Engineer: A tryptophan on a loop marks this site on peptide-methionine (R)-S-oxide reductase, and a tyrosine, a phenylalanine and a methionine run along another loop. The binder is a helical miniprotein of 84 residues.

The target sequence is: MKQKINRSEEEWKKLLTPEQYAILREKKTEIPFTGELLRNDRPGVYSCGACGQEIFSSKNKFDSSSGWPSFYEVISNDRVELVIDDSYFMKRIEIQCSNCGSHLGHVFDDGPQSTGKRYCINSASLGFTEGSEKEKEKKNDK

The starting binder is: MDEEKVLSLIEKLLRHIAKGDPEGAEKVAEKLVEEVIANPEELSLEELFKMVVREYKAQGYGANLEPMIHWALQRIEEIYKASQ

How are its variants judged?

Analyst: The structures are predicted, and every verdict on binding is computed from their interfaces, with nothing measured. Each round compares a substitution with the parent, the best design so far. At the start, binder helix 4 lies across the target's Trp68 and Tyr88, helix 3 meets the loop from Tyr88 to Met90, and helix 2 touches Ile31 and Pro32.

Engineer: What does Leu73→Ile do in helix 4?

Analyst: It is expected to hurt. Leu73 rests against the target's Tyr88, whereas the isoleucine variant cannot be placed reliably on the target. The two side chains are the same size, so the cause may be shape: isoleucine branches next to the backbone, which suits a helix less well.

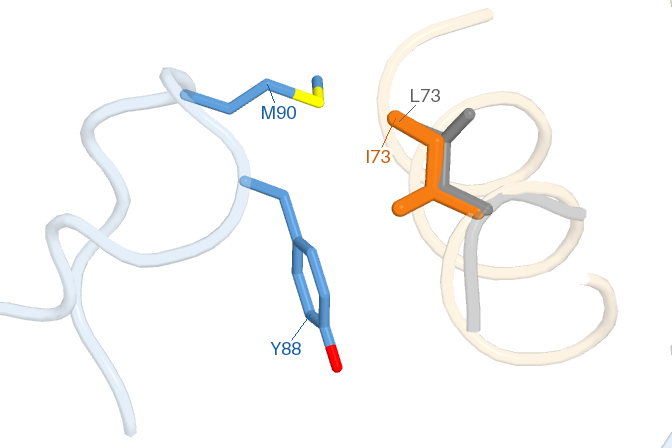
Leu73→Ile, with the old side chain in gray, the new one in orange, and target Tyr88 and Met90 in blue. The close-ups each come from a single predicted structure, whose polar contacts are dashed; the description keeps to bonds found in a majority of the models.

Engineer: And Glu46→Tyr, in helix 3?

Analyst: That is predicted to destabilize the complex severely. Glu46 lies against the target's Phe89, and with tyrosine no dependable bound arrangement emerges. An aromatic neighbor might seem to suit phenylalanine, but perhaps a rigid ring cannot fit where the flexible glutamate does.

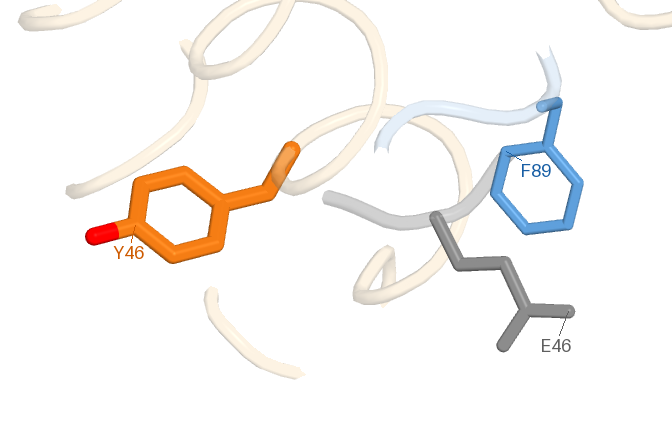
Glu46→Tyr, overlaid on the parent's pose beside target Phe89.

Engineer: How does Val53→Ile fare, further along that helix?

Analyst: Predicted binding is about the same. Both side chains touch the target's Met90, and the extra carbon finds no new partner. The parent keeps valine.

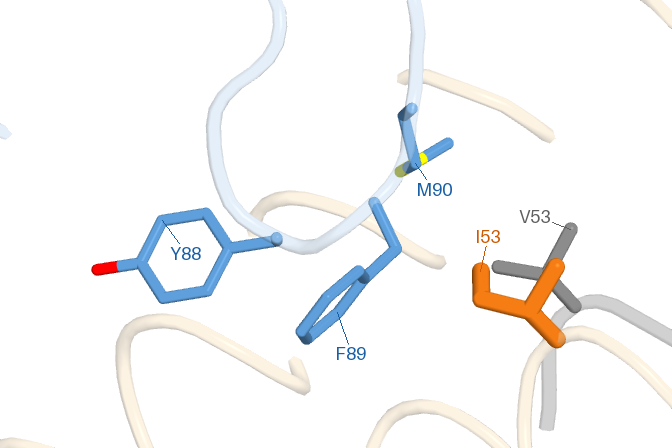
Val53→Ile with target Tyr88, Phe89 and Met90.

Engineer: What about Gln74→Leu in helix 4?

Analyst: Leucine is expected to hurt. Gln74 hydrogen-bonds to the target backbone at Lys27 and Thr29 and leans on Lys28 and Tyr88. Leucine keeps only the Tyr88 contact. New contacts appear at binder positions 63 and 64, but they apparently do not make up for removing an amide that pairs with polar backbone groups.

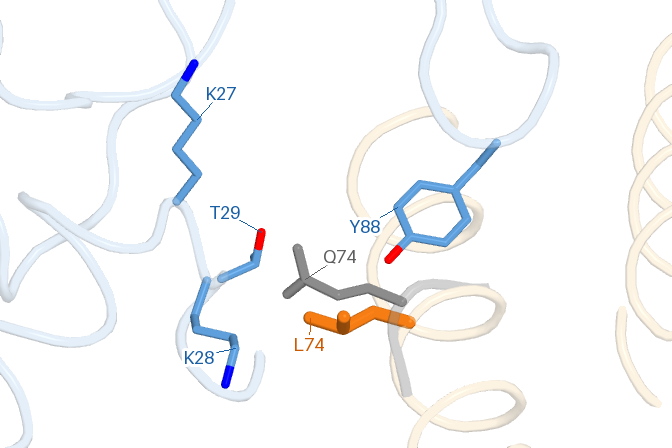
Gln74→Leu with target Lys27, Lys28, Thr29 and Tyr88.

Engineer: What comes of Ala58→Lys?

Analyst: No real change is predicted. This helix 3 position makes no consistent contact with the target as either residue, which probably explains why the added charge matters so little.

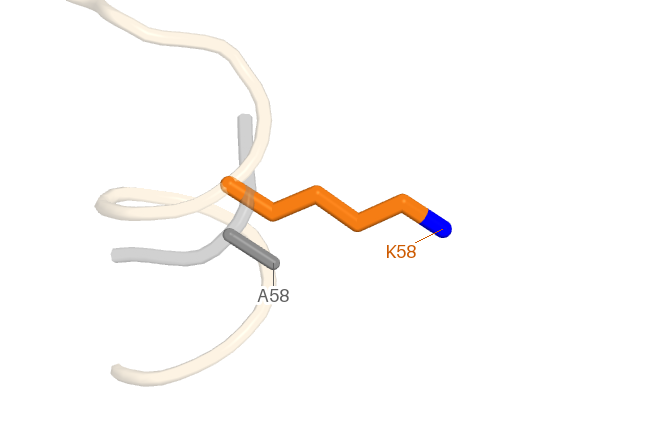
Ala58→Lys, with no target residue near enough to draw.

Engineer: And Gly20→Tyr, in a binder loop?

Analyst: It is expected neither to help nor to hurt. Glycine only grazes the target's Phe33, while tyrosine settles against it. Elsewhere, binder Glu66 reaches target Phe108 and binder Glu78 forms a salt bridge with target Lys28, while binder Pro22 leaves target Ile31. Added contacts need not mean a better design, and the starting sequence remains the parent.

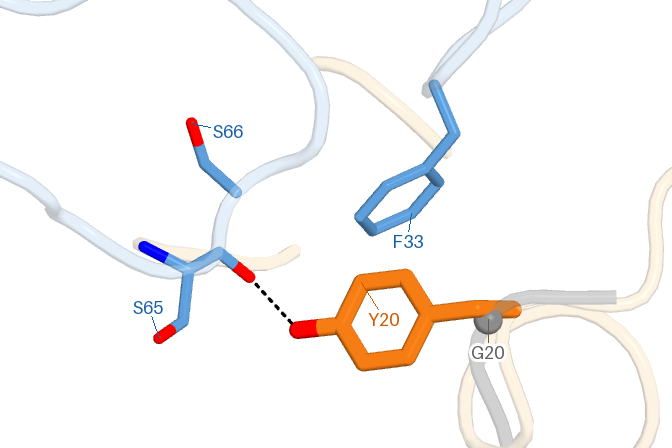
Gly20→Tyr with target Phe33, Ser65 and Ser66.

Engineer: What does Asn64→Gln do, early in helix 4?

Analyst: This substitution is predicted to stabilize the complex, and it is carried forward. Asn64 only brushes the target's Ser64, Ser65, Ser66, Asp110 and Arg118. Gln64 makes a hydrogen bond from its own backbone to target Asp110, and the backbone of binder Ala63 bonds to target Arg118. Since these bonds use the binder's main chain, the longer side chain may work by letting this end of the helix seat better.

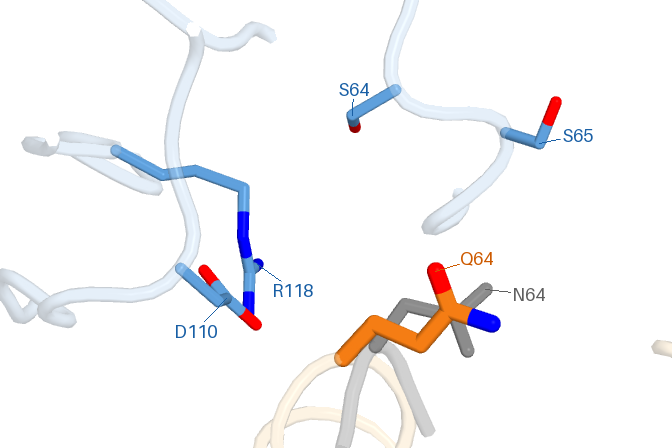
Asn64→Gln with target Ser64, Ser65, Asp110 and Arg118.

Engineer: And next door, Ala63→Gln?

Analyst: It is expected to help, so it joins the parent. Alanine offers only its backbone hydrogen bond to the target's Arg118. Glutamine keeps that bond, lies against target Phe108 and hydrogen-bonds to the backbone of target Asp109. It seems to suit this mixed patch, with a carbon stem for the ring and a polar tip for the backbone.

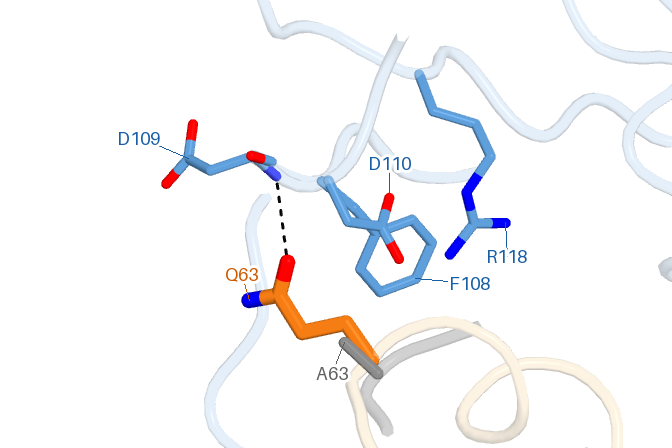
Ala63→Gln with target Phe108, Asp109, Asp110 and Arg118.

Engineer: Back in the loop, how does Gly20→Val compare?

Analyst: Valine is expected to hurt badly. Glycine's faint contact with target Phe33 gives way to a complex that cannot be modelled with confidence. Bulk alone is an unlikely cause, since the larger tyrosine is tolerated in an earlier parent. More plausibly, valine's branching beside the backbone strains the loop.

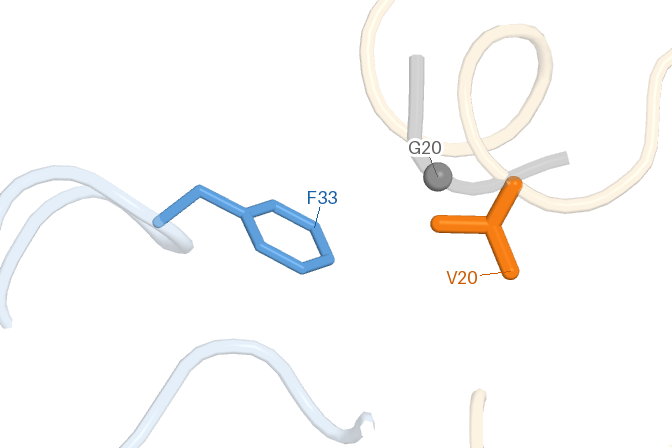
Gly20→Val, overlaid on the parent's pose beside target Phe33.

Engineer: What happens with His70→Met, in the middle of helix 4?

Analyst: The prediction is a less stable complex. In the parent, His70 sits against the target's Tyr88 and Arg92 and hydrogen-bonds to Thr29 and Arg92. Methionine touches the same residues but makes none of those bonds, which suggests that filling this space is not enough without polar partners.

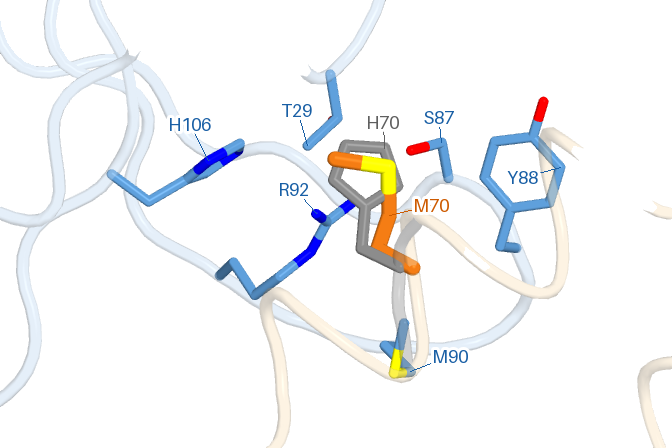
His70→Met with target residues including Thr29, Tyr88, Met90 and Arg92.

Engineer: What does the reversal Gln64→Asn show?

Analyst: Going back is expected to hurt. In this parent, binder Gln64 bonds to the backbone of the target's Ser64 and, through its own backbone, to target Asp110. Asparagine has only glancing contacts, and binder Gln74 also loses a hydrogen bond to target Thr29. The amide is the same in both, so reach is the likely difference.

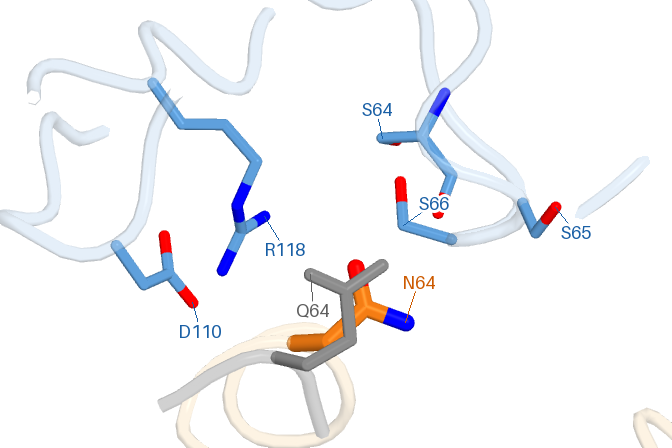
Gln64→Asn with target Ser64, Ser65, Ser66, Asp110 and Arg118.

Engineer: And Gln63→Arg?

Analyst: Arginine is predicted to destabilize the complex. It forms a salt bridge with the target's Asp109, but gives up glutamine's contact with Phe108 and its hydrogen bonds to Arg118 and the Asp109 backbone. Binder Gln64 also loses its bond to target Ser64. A charge pair seems a poor trade for that close fit.

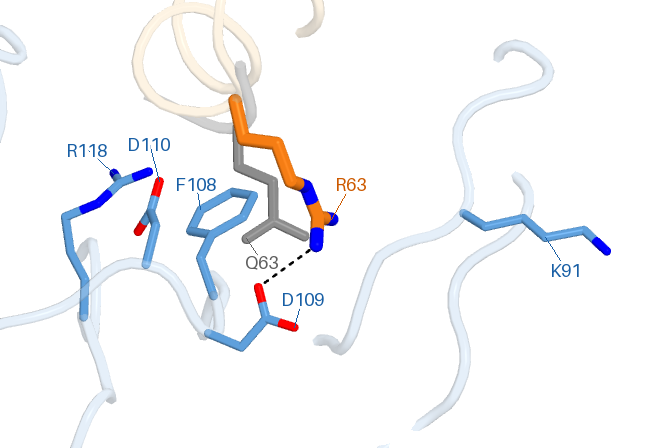
Gln63→Arg with target Lys91, Phe108, Asp109, Asp110 and Arg118.

Engineer: How about Ile69→Leu, also in helix 4?

Analyst: That one is expected to help, and the variant becomes the parent. Both residues rest on the target's Met90. Binder Trp71 loses contact with target Thr29, and binder Gln74 loses hydrogen bonds to Thr29 and the Lys27 backbone, so the contacts do not explain the gain. Leucine's greater preference for helices is one possibility.

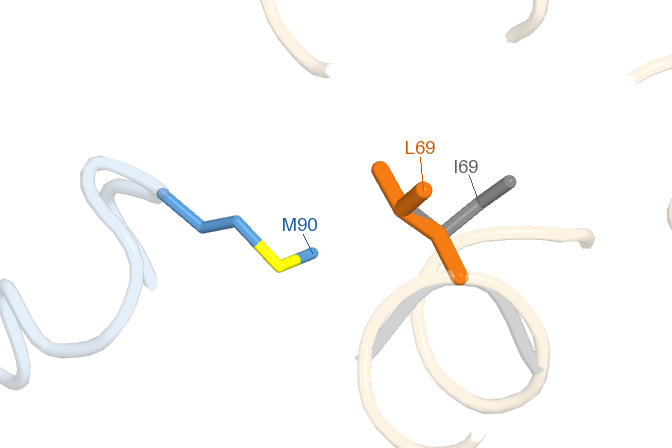
Ile69→Leu beside target Met90.

Engineer: At the same position, what does Leu69→Tyr do?

Analyst: It is predicted to destabilize the complex greatly. Tyrosine keeps the contact with target Met90 and adds a hydrogen bond to the backbone of target Tyr88, while binder Tyr56 and Trp71 gain contacts too. None of that accounts for the loss, though the ring may be too large for a place that accepts leucine or isoleucine.

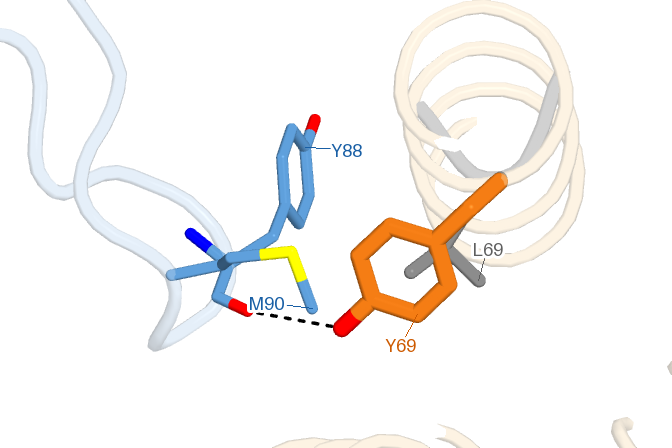
Leu69→Tyr with target Tyr88 and Met90.

Engineer: And Ile79→Leu, toward the end of that helix?

Analyst: The prediction hardly moves, and isoleucine stays. Neither residue has a lasting contact with the target. The swap that is favored at position 69 makes no clear difference away from the interface.

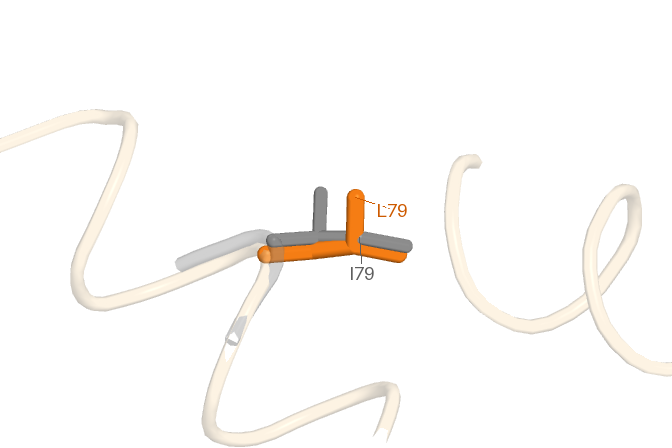
Ile79→Leu, with no target residue close enough to show.

Engineer: What is the outcome for His70→Trp?

Analyst: Tryptophan is expected to hurt a great deal. It keeps histidine's contacts with the target's Tyr88, Met90 and Arg92 and adds Ser87, but the hydrogen bonds to Thr29 and Arg92 disappear. So does a salt bridge between binder Glu78 and target Lys28. As with methionine, the missing hydrogen bonds probably matter, and bulk may add to the cost.

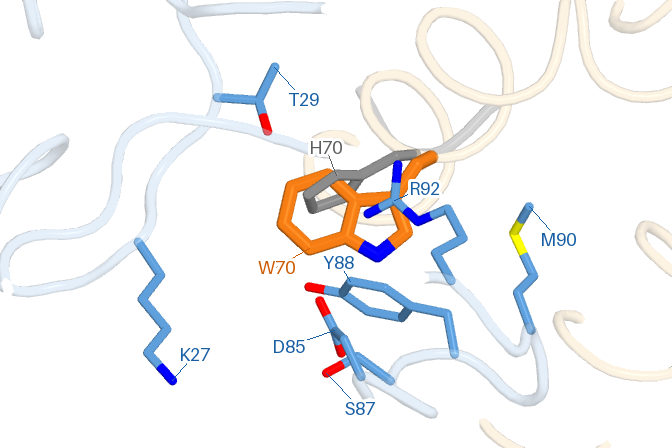
His70→Trp with target residues including Thr29, Ser87, Tyr88, Met90 and Arg92.

Engineer: What about Pro22→Leu in helix 2?

Analyst: Leucine is predicted to stabilize the complex and is kept. Like proline, it lies against the target's Pro32. Elsewhere, binder Leu73 gains contact with target Met90, binder His70 now touches target Thr29 without a hydrogen bond, and the salt bridge from binder Glu78 to target Lys28 is lost. These mixed changes give no clear cause, although leucine may let the helices settle a little differently.

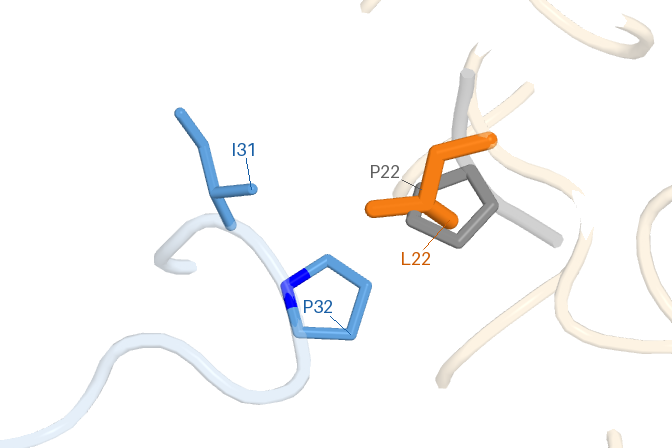
Pro22→Leu with target Ile31 and Pro32.

Engineer: Where does that leave the design?

Analyst: The best overall carries Pro22→Leu + Ala63→Gln + Asn64→Gln + Ile69→Leu. It is predicted to bind far better than the start, and its interface is modelled with confidence.

Its sequence is: MDEEKVLSLIEKLLRHIAKGDLEGAEKVAEKLVEEVIANPEELSLEELFKMVVREYKAQGYGQQLEPMLHWALQRIEEIYKASQ

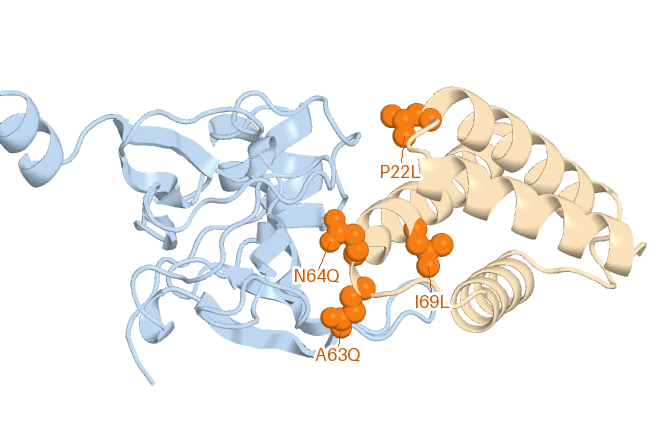
The whole final complex, with the target in pale blue, the binder in pale orange and the side chains that differ from the start as orange spheres.

Engineer: So what does this target want from a binder?

Analyst: The predictions favor a helix with a nonpolar middle and well-placed hydrogen bonds. Binder Pro67, Met68 and Trp71 cover the target's Trp68, though no round varies them. Along the target loop from Tyr88 to Met90, leucine is favored at binder positions 69 and 73 and glutamate at 46, with Phe49, Lys50 and Glu77 also in contact. Leucine is also preferred to proline at binder position 22, against target Pro32.

For the polar contacts, the predictions favor glutamine at binder positions 63 and 64, beside the target's Phe108, Asp109, Asp110 and Arg118. They also favor keeping binder His70 bonded to target Arg92, and binder Gln74 bonded to the backbone of target Thr29. They disfavor large aromatic replacements at binder positions 46, 69 and 70, branching next to the backbone at 20, 69 and 73, arginine at 63, the shorter amide at 64, and nonpolar replacements at 70 and 74.